# Side Chains at a Minibinder Interface: An Unannotated Actinomycetes Protein

The target is an unannotated protein from an Actinomycetes bacterium; the binder is an 87-residue minibinder.

Target sequence: MQIPSVVPQATLVSRFPTSDMDLAFVVPEEVSAESVRATILQATPTDQQSGWVAAQVELFDVFRSEQLGLGLKSLAFSLRFQAFDRTLTDEEVTEVRLKIIDAVEQQHRGHLRS

Starting binder, the first incumbent: DRRLRGELRVLPPGERPPPAARHFPLAVVEAERYSGITAEEIYDLARRAGARYASRSPDGRRYYVYFEDADDHLRFMRALFRLRRAR

Every structure and every verdict on binding below is computed by structure prediction; none has been measured.

## 1. Ala70Tyr + His73Tyr

Where Ala70Tyr + His73Tyr is made, this binder's predicted affinity slips, and by a large margin. Both positions lie on the binder's second helix. In the incumbent, Ala70 packs on the target's Phe63 and Gln67, and its backbone hydrogen-bonds to Gln67 and Arg113; His73 also packs on Phe63. The mutant has no reliably predicted pose, so its new contacts can't be read. Two bulky rings may crowd this patch. The incumbent stays.

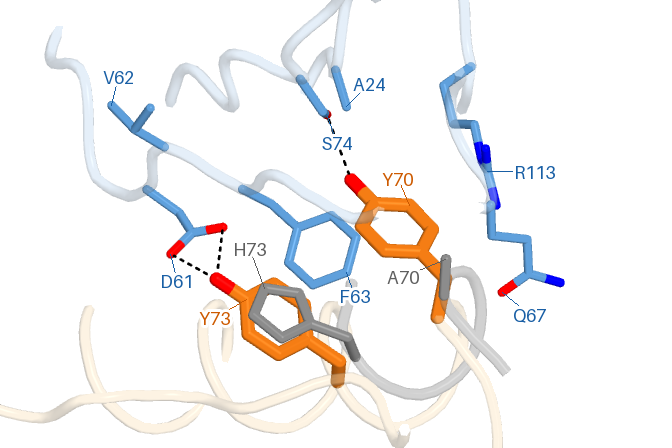
Ala70Tyr and His73Tyr, old side chains in gray and new ones in orange, with target residues including Phe63, Gln67 and Arg113 in blue. Dashes in these pictures mark polar contacts in a single prediction; the text counts only contacts that most of the models share.

## 2. Glu68Asn + Leu74Glu

The Glu68Asn + Leu74Glu mutant looks like a much worse binder than the incumbent, as predicted. Glu68, in the loop before helix 2, offers a backbone hydrogen bond to the target's Gln67. Leu74, on the helix, packs on the target's Ala24 and Arg113. The model settles on no trustworthy placement for the mutant. A likely problem is the charged glutamate, which replaces a greasy side chain beside Ala24, though the two changes are not separated. Neither is kept.

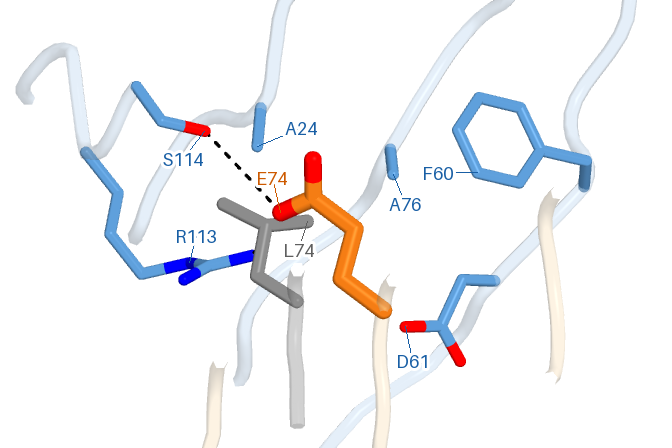
Leu74Glu, with target residues including Ala24, Phe60 and Arg113.

## 3. Pro58Glu + His73Arg

Mutant Pro58Glu + His73Arg behaves as an improved binder in the predictions, by a clear step. Position 58 is in a loop and has no steady target contact before or after. At 73, histidine only packs on the target's Phe63; arginine keeps that packing and adds a salt bridge with the target's Asp61. The binder's Arg78 also gains a hydrogen bond to the backbone of the target's Ser114. Opposite charges at 73 and Asp61 plausibly help, but the changes came together, so the credit is shared. Both carry forward into the new incumbent.

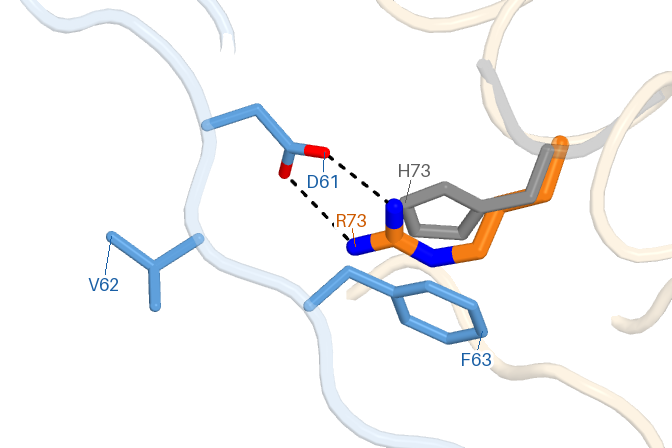
His73Arg, with the target's Asp61, Val62 and Phe63.

## 4. Leu74Val

Benchmarked against the incumbent, the Leu74Val mutant is predicted to rank far lower for binding. This is a single change, so the loss belongs to it. Leucine packs on the target's Ala24 and Arg113; with valine, the complex has no dependable predicted pose. Both side chains are nonpolar, so polarity is not the issue. Valine is smaller, and probably fills the space less well. Leu74 stays.

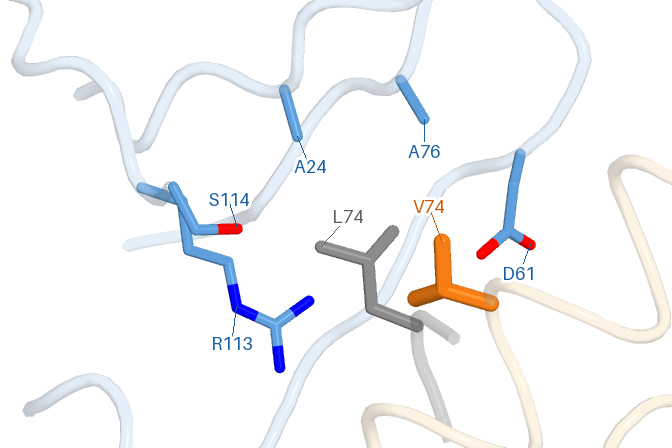
Leu74Val, with target residues including Ala24, Ala76 and Arg113.

## 5. Asp71Tyr + Leu74Thr

Where Asp71Tyr + Leu74Thr is made, this binder's predicted affinity slips badly. Asp71, on helix 2, forms a salt bridge with the target's Arg113, and Leu74 packs on that same arginine and on Ala24. The mutant's pose is too uncertain to show what replaces these contacts. Threonine is smaller and more polar than leucine, a likely handicap given what valine alone does at 74. How much Asp71Tyr adds is unknown. The incumbent is unchanged.

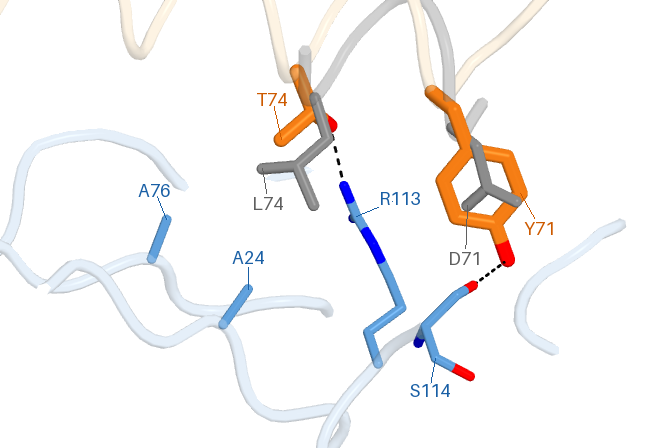
Asp71Tyr and Leu74Thr, with the target's Ala24, Ala76, Arg113 and Ser114.

## 6. Glu68Pro + Arg78Gly

The Glu68Pro + Arg78Gly mutant looks like a far worse binder than the incumbent, according to the model. Glu68 supplies its backbone hydrogen bond to the target's Gln67. Arg78, on helix 2, packs on the target's Phe60 and hydrogen-bonds to Ser114, both to its backbone and to its side chain. No pose of the mutant is predicted with confidence. Glycine has no side chain to make Arg78's contacts, which probably matters, but proline at 68 may share the blame. Both are dropped.

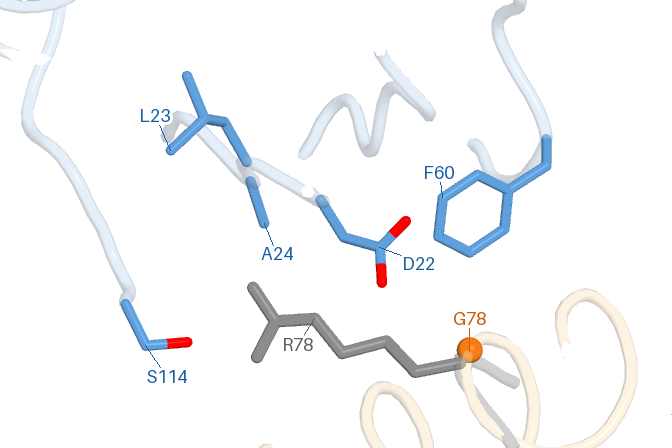
Arg78Gly laid onto the earlier design's pose, with target residues including Asp22, Phe60 and Ser114.

## 7. Leu26Pro + Glu68Val

Mutant Leu26Pro + Glu68Val behaves as a compromised binder in the predictions, a plain loss rather than a drastic one. Leu26, on the binder's first strand, only grazes the target's Phe63, and proline there has no steady contact. At 68, the backbone hydrogen bond to the target's Gln67 disappears, leaving valine with a marginal touch. Nearby, the binder's Pro25 stops packing on Gln67, while its Phe24 starts packing on both Phe63 and Gln67. The lost hydrogen bond may outweigh that new packing. The incumbent stands.

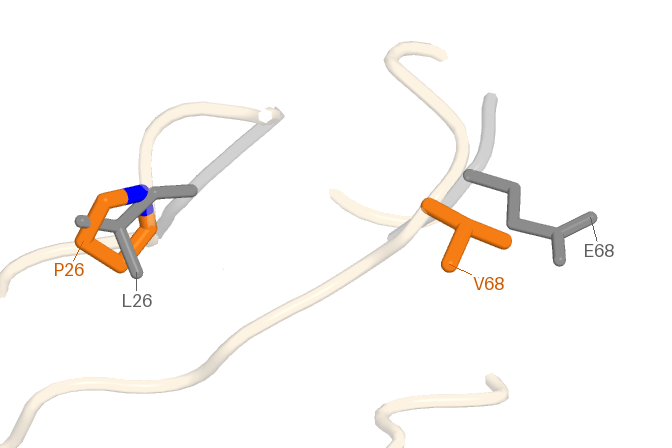
Leu26Pro and Glu68Val, where no target residue is close enough to be drawn.

## 8. Arg33Glu + Met77Arg

Benchmarked against the incumbent, the Arg33Glu + Met77Arg mutant is predicted to rank far lower for binding. Arg33, in a loop, has a salt bridge with the target's Glu58. Met77, on helix 2, packs on the target's Asp61. The mutant has no convincing predicted pose. Arginine near Asp61 might seem a good match of charges, so the known contacts don't explain the size of the fall. Nor does this pair show which change is responsible. Neither is kept.

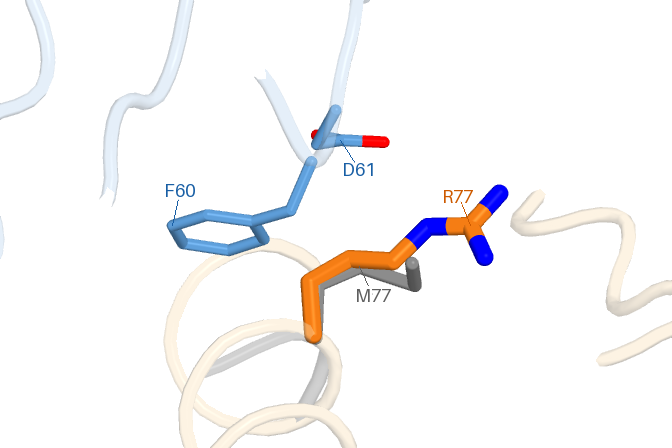
Met77Arg laid onto the earlier design's pose, with the target's Phe60 and Asp61.

## 9. Ala70Arg + Arg84Phe

Where Ala70Arg + Arg84Phe is made, this binder's predicted affinity slips by a large amount. Ala70 packs on the target's Phe63 and Gln67, with backbone hydrogen bonds to Gln67 and Arg113. Arg84, further along helix 2, pairs with the target's Glu58 in a salt bridge. The mutant's pose can't be trusted. Phenylalanine is uncharged and cannot replace that salt bridge, a probable cost, though the pair leaves the arginine at 70 equally under suspicion. The incumbent remains.

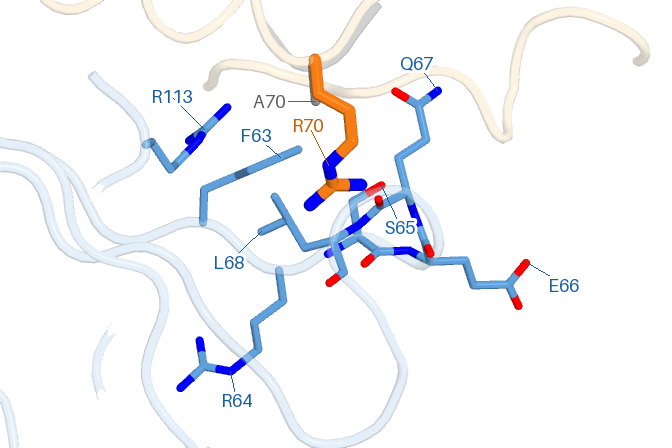
Ala70Arg laid onto the earlier design's pose, with target residues including Phe63, Gln67 and Arg113.

## 10. Met77His + Arg78Trp

The Met77His + Arg78Trp mutant looks like a much worse binder than the incumbent in the computed ranking. Met77 packs on the target's Asp61; its neighbor Arg78 packs on Phe60 and hydrogen-bonds to Ser114. The model finds no secure pose for the mutant. Tryptophan could in principle stack on Phe60, but it lacks arginine's positive charge and much of its hydrogen-bonding capacity, which may be the price. The two changes can't be told apart here, and both are discarded.

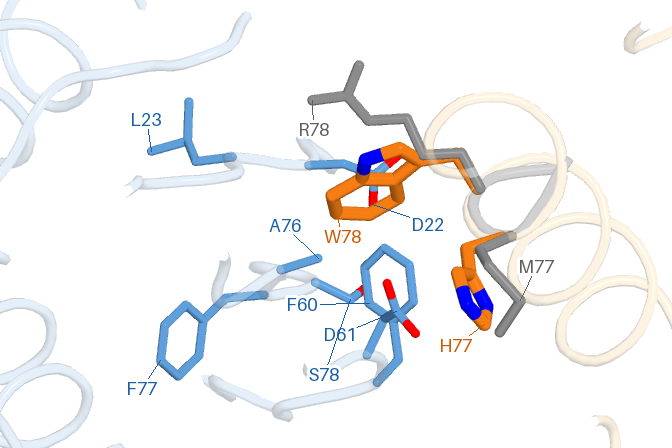
Met77His and Arg78Trp laid onto the earlier design's pose, with target residues including Asp22, Phe60 and Asp61.

## 11. Arg33Glu

Mutant Arg33Glu behaves as an improved binder, by a clear predicted step. That is surprising on contacts alone: the salt bridge with the target's Glu58 is gone, and the new glutamate has no steady partner. Elsewhere, the binder's Arg78 gains a salt bridge with the target's Asp22. Arg84 also pairs with Glu58, which may make Arg33 dispensable. Because this change helps alone on the same incumbent used in trial 8, the collapse there points to Met77Arg. Arg33Glu is carried forward.

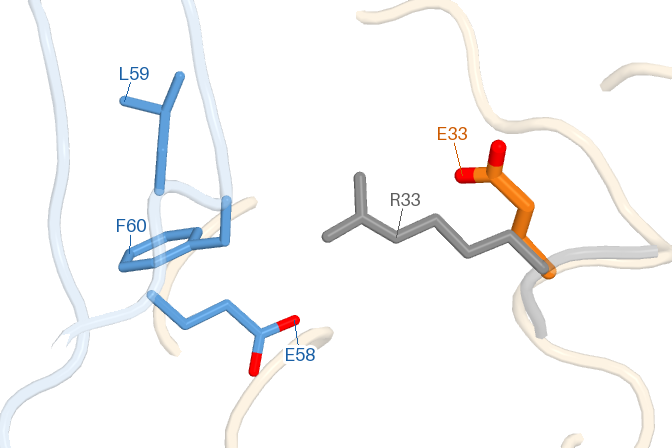
Arg33Glu, with the target's Glu58, Leu59 and Phe60.

## 12. Arg73Gln + Phe81Leu

Benchmarked against the incumbent, the Arg73Gln + Phe81Leu mutant is predicted to rank far lower for binding. Arg73 holds its salt bridge with the target's Asp61 and packs on Phe63. Phe81, on helix 2, packs on the target's Glu58, Phe60 and Ser78. No reliable pose emerges for the mutant. Leucine is nonpolar too, but it lacks the aromatic ring that can face Phe60, a possible cause. The pair alone cannot say which position does the damage. Arg73 and Phe81 stay.

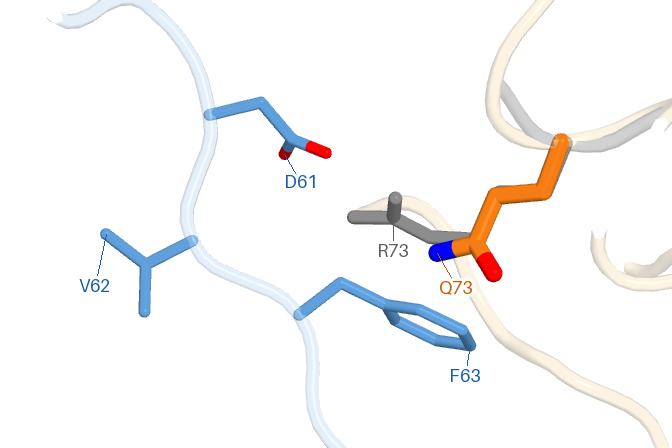
Arg73Gln laid onto the earlier design's pose, with the target's Asp61, Val62 and Phe63.

## 13. Ala70Met + Arg73Gln

Where Ala70Met + Arg73Gln is made, this binder's predicted affinity climbs clearly. Methionine keeps alanine's contacts with the target's Phe63 and Gln67, keeps the backbone hydrogen bonds to Gln67 and Arg113, and adds packing on Leu68. Gln73 trades the salt bridge for hydrogen bonds to Asp61 and Arg113 and still packs on Phe63. Arg78 gains contact with Ser114, while Asp71 loses its salt bridge with Arg113. Methionine's longer nonpolar chain probably suits the patch, but the gain belongs to the pair. Both changes join the incumbent.

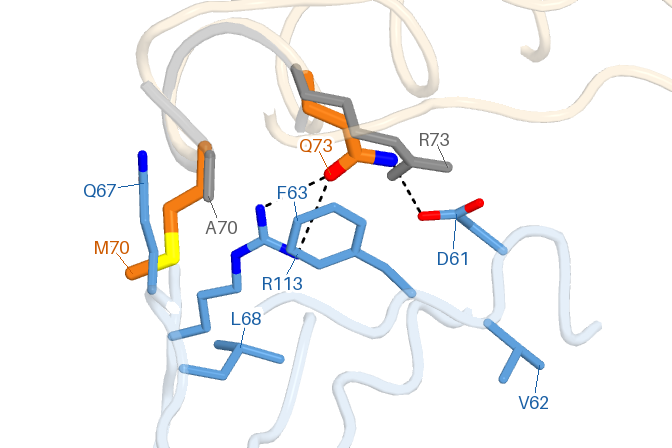
Ala70Met and Arg73Gln, with target residues including Asp61, Phe63, Leu68 and Arg113.

## 14. Leu74Phe + Arg85Phe

The Leu74Phe + Arg85Phe mutant looks like a far worse binder than the incumbent, again by prediction. Phe74 reaches more of the target than leucine does: Ala24, Phe60, Ala76 and Ser114, though no longer Arg113. Phe85 still packs on the target's Arg80 but loses arginine's hydrogen bond to Ser78. Meanwhile Arg78 loses all its contacts with Ser114. The larger ring at 74 may push into space that Arg78 needs. Neither change is kept.

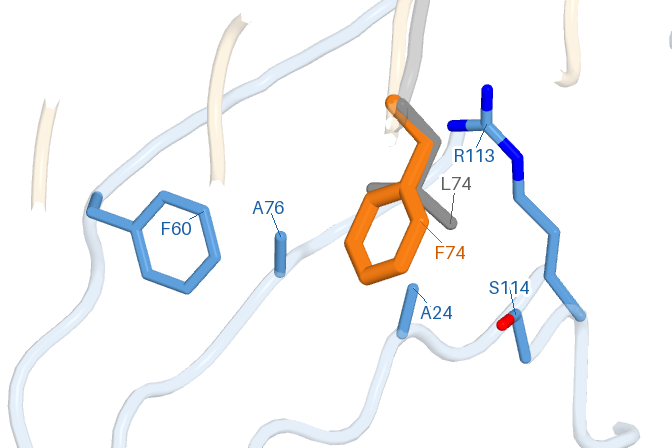
Leu74Phe, with target residues including Ala24, Phe60, Ala76 and Ser114.

## 15. Pro25Asp + Arg78Leu

Mutant Pro25Asp + Arg78Leu behaves as a badly compromised binder in the predictions. Asp25, in a loop, still packs on the target's Phe63 and gains hydrogen bonds to Ser65 and Gln67. Leu78 packs on Asp22 and Phe60, but arginine's hydrogen bonds to Asp22 and Ser114 are gone. The backbone hydrogen bonds from Glu68 and Met70 to Gln67 vanish too, while Leu74 and Met77 newly pack on Phe60. Leucine cannot hydrogen-bond through its side chain, a likely part of the loss. The incumbent holds.

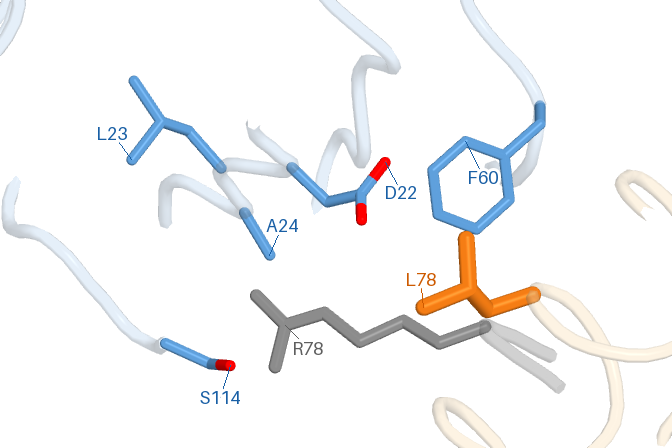
Arg78Leu, with target residues including Asp22, Phe60 and Ser114.

## 16. Met70Glu

Benchmarked against the incumbent, the Met70Glu mutant is predicted to rank far lower for binding, and the single change owns the result. Glu70 still packs on the target's Phe63 and Gln67 and gains a hydrogen bond to Ser65. It loses Leu68 and the backbone hydrogen bond to Gln67; Glu68's backbone bond to Gln67 goes as well, as does Arg78's to the backbone of Ser114. A charged side chain probably sits poorly against Phe63 and Leu68. Met70 stays.

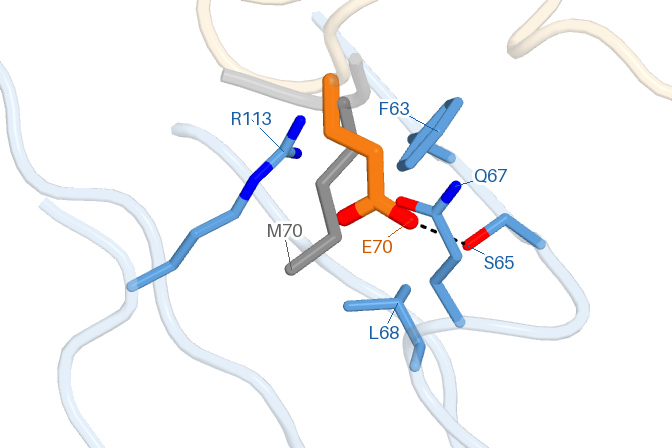
Met70Glu, with the target's Phe63, Ser65, Gln67, Leu68 and Arg113.

## 17. Met70Ala + Arg85His

Where Met70Ala + Arg85His is made, this binder's predicted affinity slips, plainly but not drastically. Alanine keeps the packing on the target's Phe63 and Gln67 and both backbone hydrogen bonds, but is too short to keep Leu68. His85 loses the hydrogen bond to the target's Ser78 and hardly meets Arg80. Less nonpolar contact at 70 may contribute, as may the lost hydrogen bond at 85. The incumbent is unchanged.

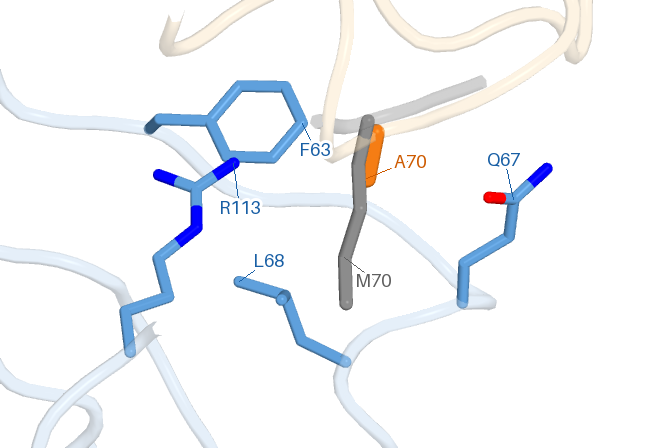
Met70Ala, with the target's Phe63, Gln67, Leu68 and Arg113.

## 18. Met70Phe + Phe81Leu

The Met70Phe + Phe81Leu mutant looks like a much worse binder than the incumbent, on the model's reckoning. Met70 packs on the target's Phe63, Gln67 and Leu68; Phe81 packs on Glu58, Phe60 and Ser78. The mutant's pose is not predicted securely. Phenylalanine's rigid ring may fit less easily at 70 than flexible methionine, but Phe81Leu is also present in the failed pair of trial 12, so either position could be at fault. Both changes are dropped.

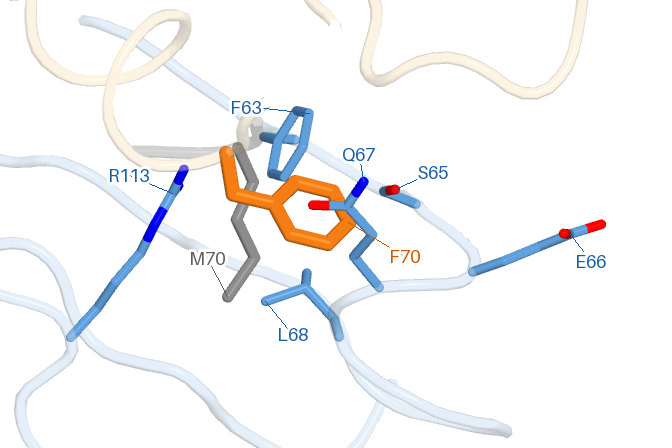
Met70Phe laid onto the earlier design's pose, with target residues including Phe63, Gln67, Leu68 and Arg113.

## 19. Asp69Asn + Arg78Lys

Mutant Asp69Asn + Arg78Lys behaves as a severely compromised binder in the predictions. Asp69, in the loop before helix 2, has only slight contact with the target's Gln67. Arg78 hydrogen-bonds to Asp22 and Ser114 and packs on Phe60. The mutant yields no confident placement. Lysine keeps the positive charge but offers fewer hydrogen bonds than arginine, a plausible reason, although Asp69Asn is not ruled out. The incumbent keeps both original residues.

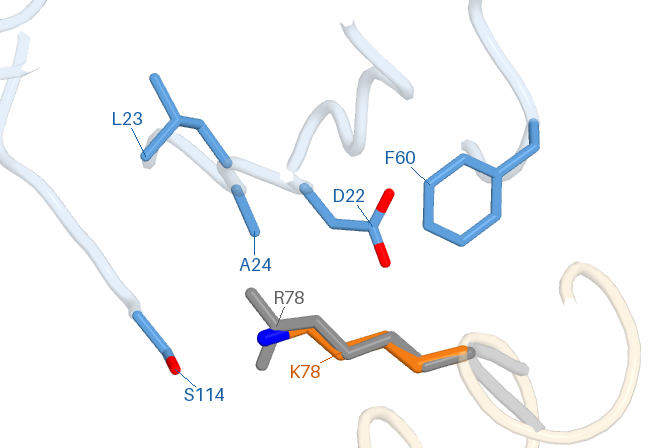
Arg78Lys laid onto the earlier design's pose, with target residues including Asp22, Phe60 and Ser114.

## The overall best

The best design is the mutant from trial 13. Relative to the start it carries Arg33Glu, Pro58Glu, Ala70Met and His73Gln, and it is predicted to bind far better.

Final binder sequence: DRRLRGELRVLPPGERPPPAARHFPLAVVEAEEYSGITAEEIYDLARRAGARYASRSEDGRRYYVYFEDMDDQLRFMRALFRLRRAR

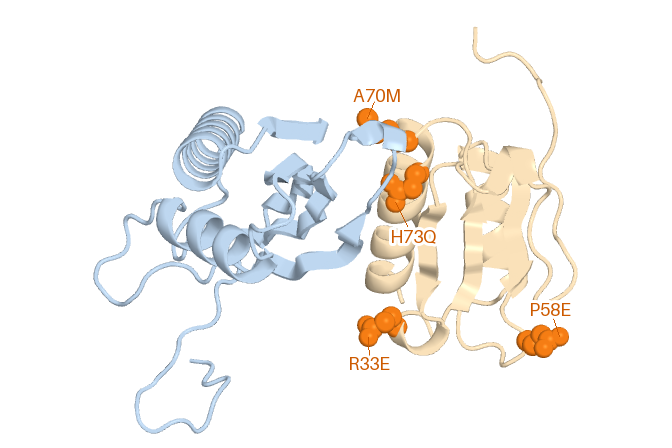
The whole final complex, target in pale blue and binder in pale orange, with the side chains that differ from the start as orange spheres.

## What this target wants from a binder

The predictions favor a binder whose second helix carries most of the interface. Position 70 wants a flexible, nonpolar side chain against the target's Phe63 and Leu68: methionine is favored, and glutamate alone is costly. Tyrosine, arginine and phenylalanine also fare badly there, but always with a partner change. Position 73 wants a polar side chain that can reach Asp61 while packing on Phe63; arginine and glutamine both appear in improved pairs.

Position 74 wants leucine. Valine alone fails, and glutamate, threonine and phenylalanine fail in pairs, so size and polarity both seem to matter near Ala24 and Arg113. Position 78 wants arginine, for Phe60, Asp22 and Ser114. Glycine, tryptophan, leucine and lysine all accompany large losses, though none is tested alone. Phe81 is best kept against Phe60, with similar doubt. Met77 is best kept beside Asp61, since arginine there appears harmful.

Arg82 and Arg84 pair with the target's acidic Asp22 and Glu58. Arg82 is never varied, and Arg84 only once, in a failed pair. Arg33, by contrast, is better as glutamate despite losing a salt bridge: a visible contact is not always a valuable one. In the loops, Pro25 and Glu68 are worth keeping near Phe63 and Gln67, though no change at either is tested alone. Above all, the predictions warn against placing charge at 70 or trimming Leu74.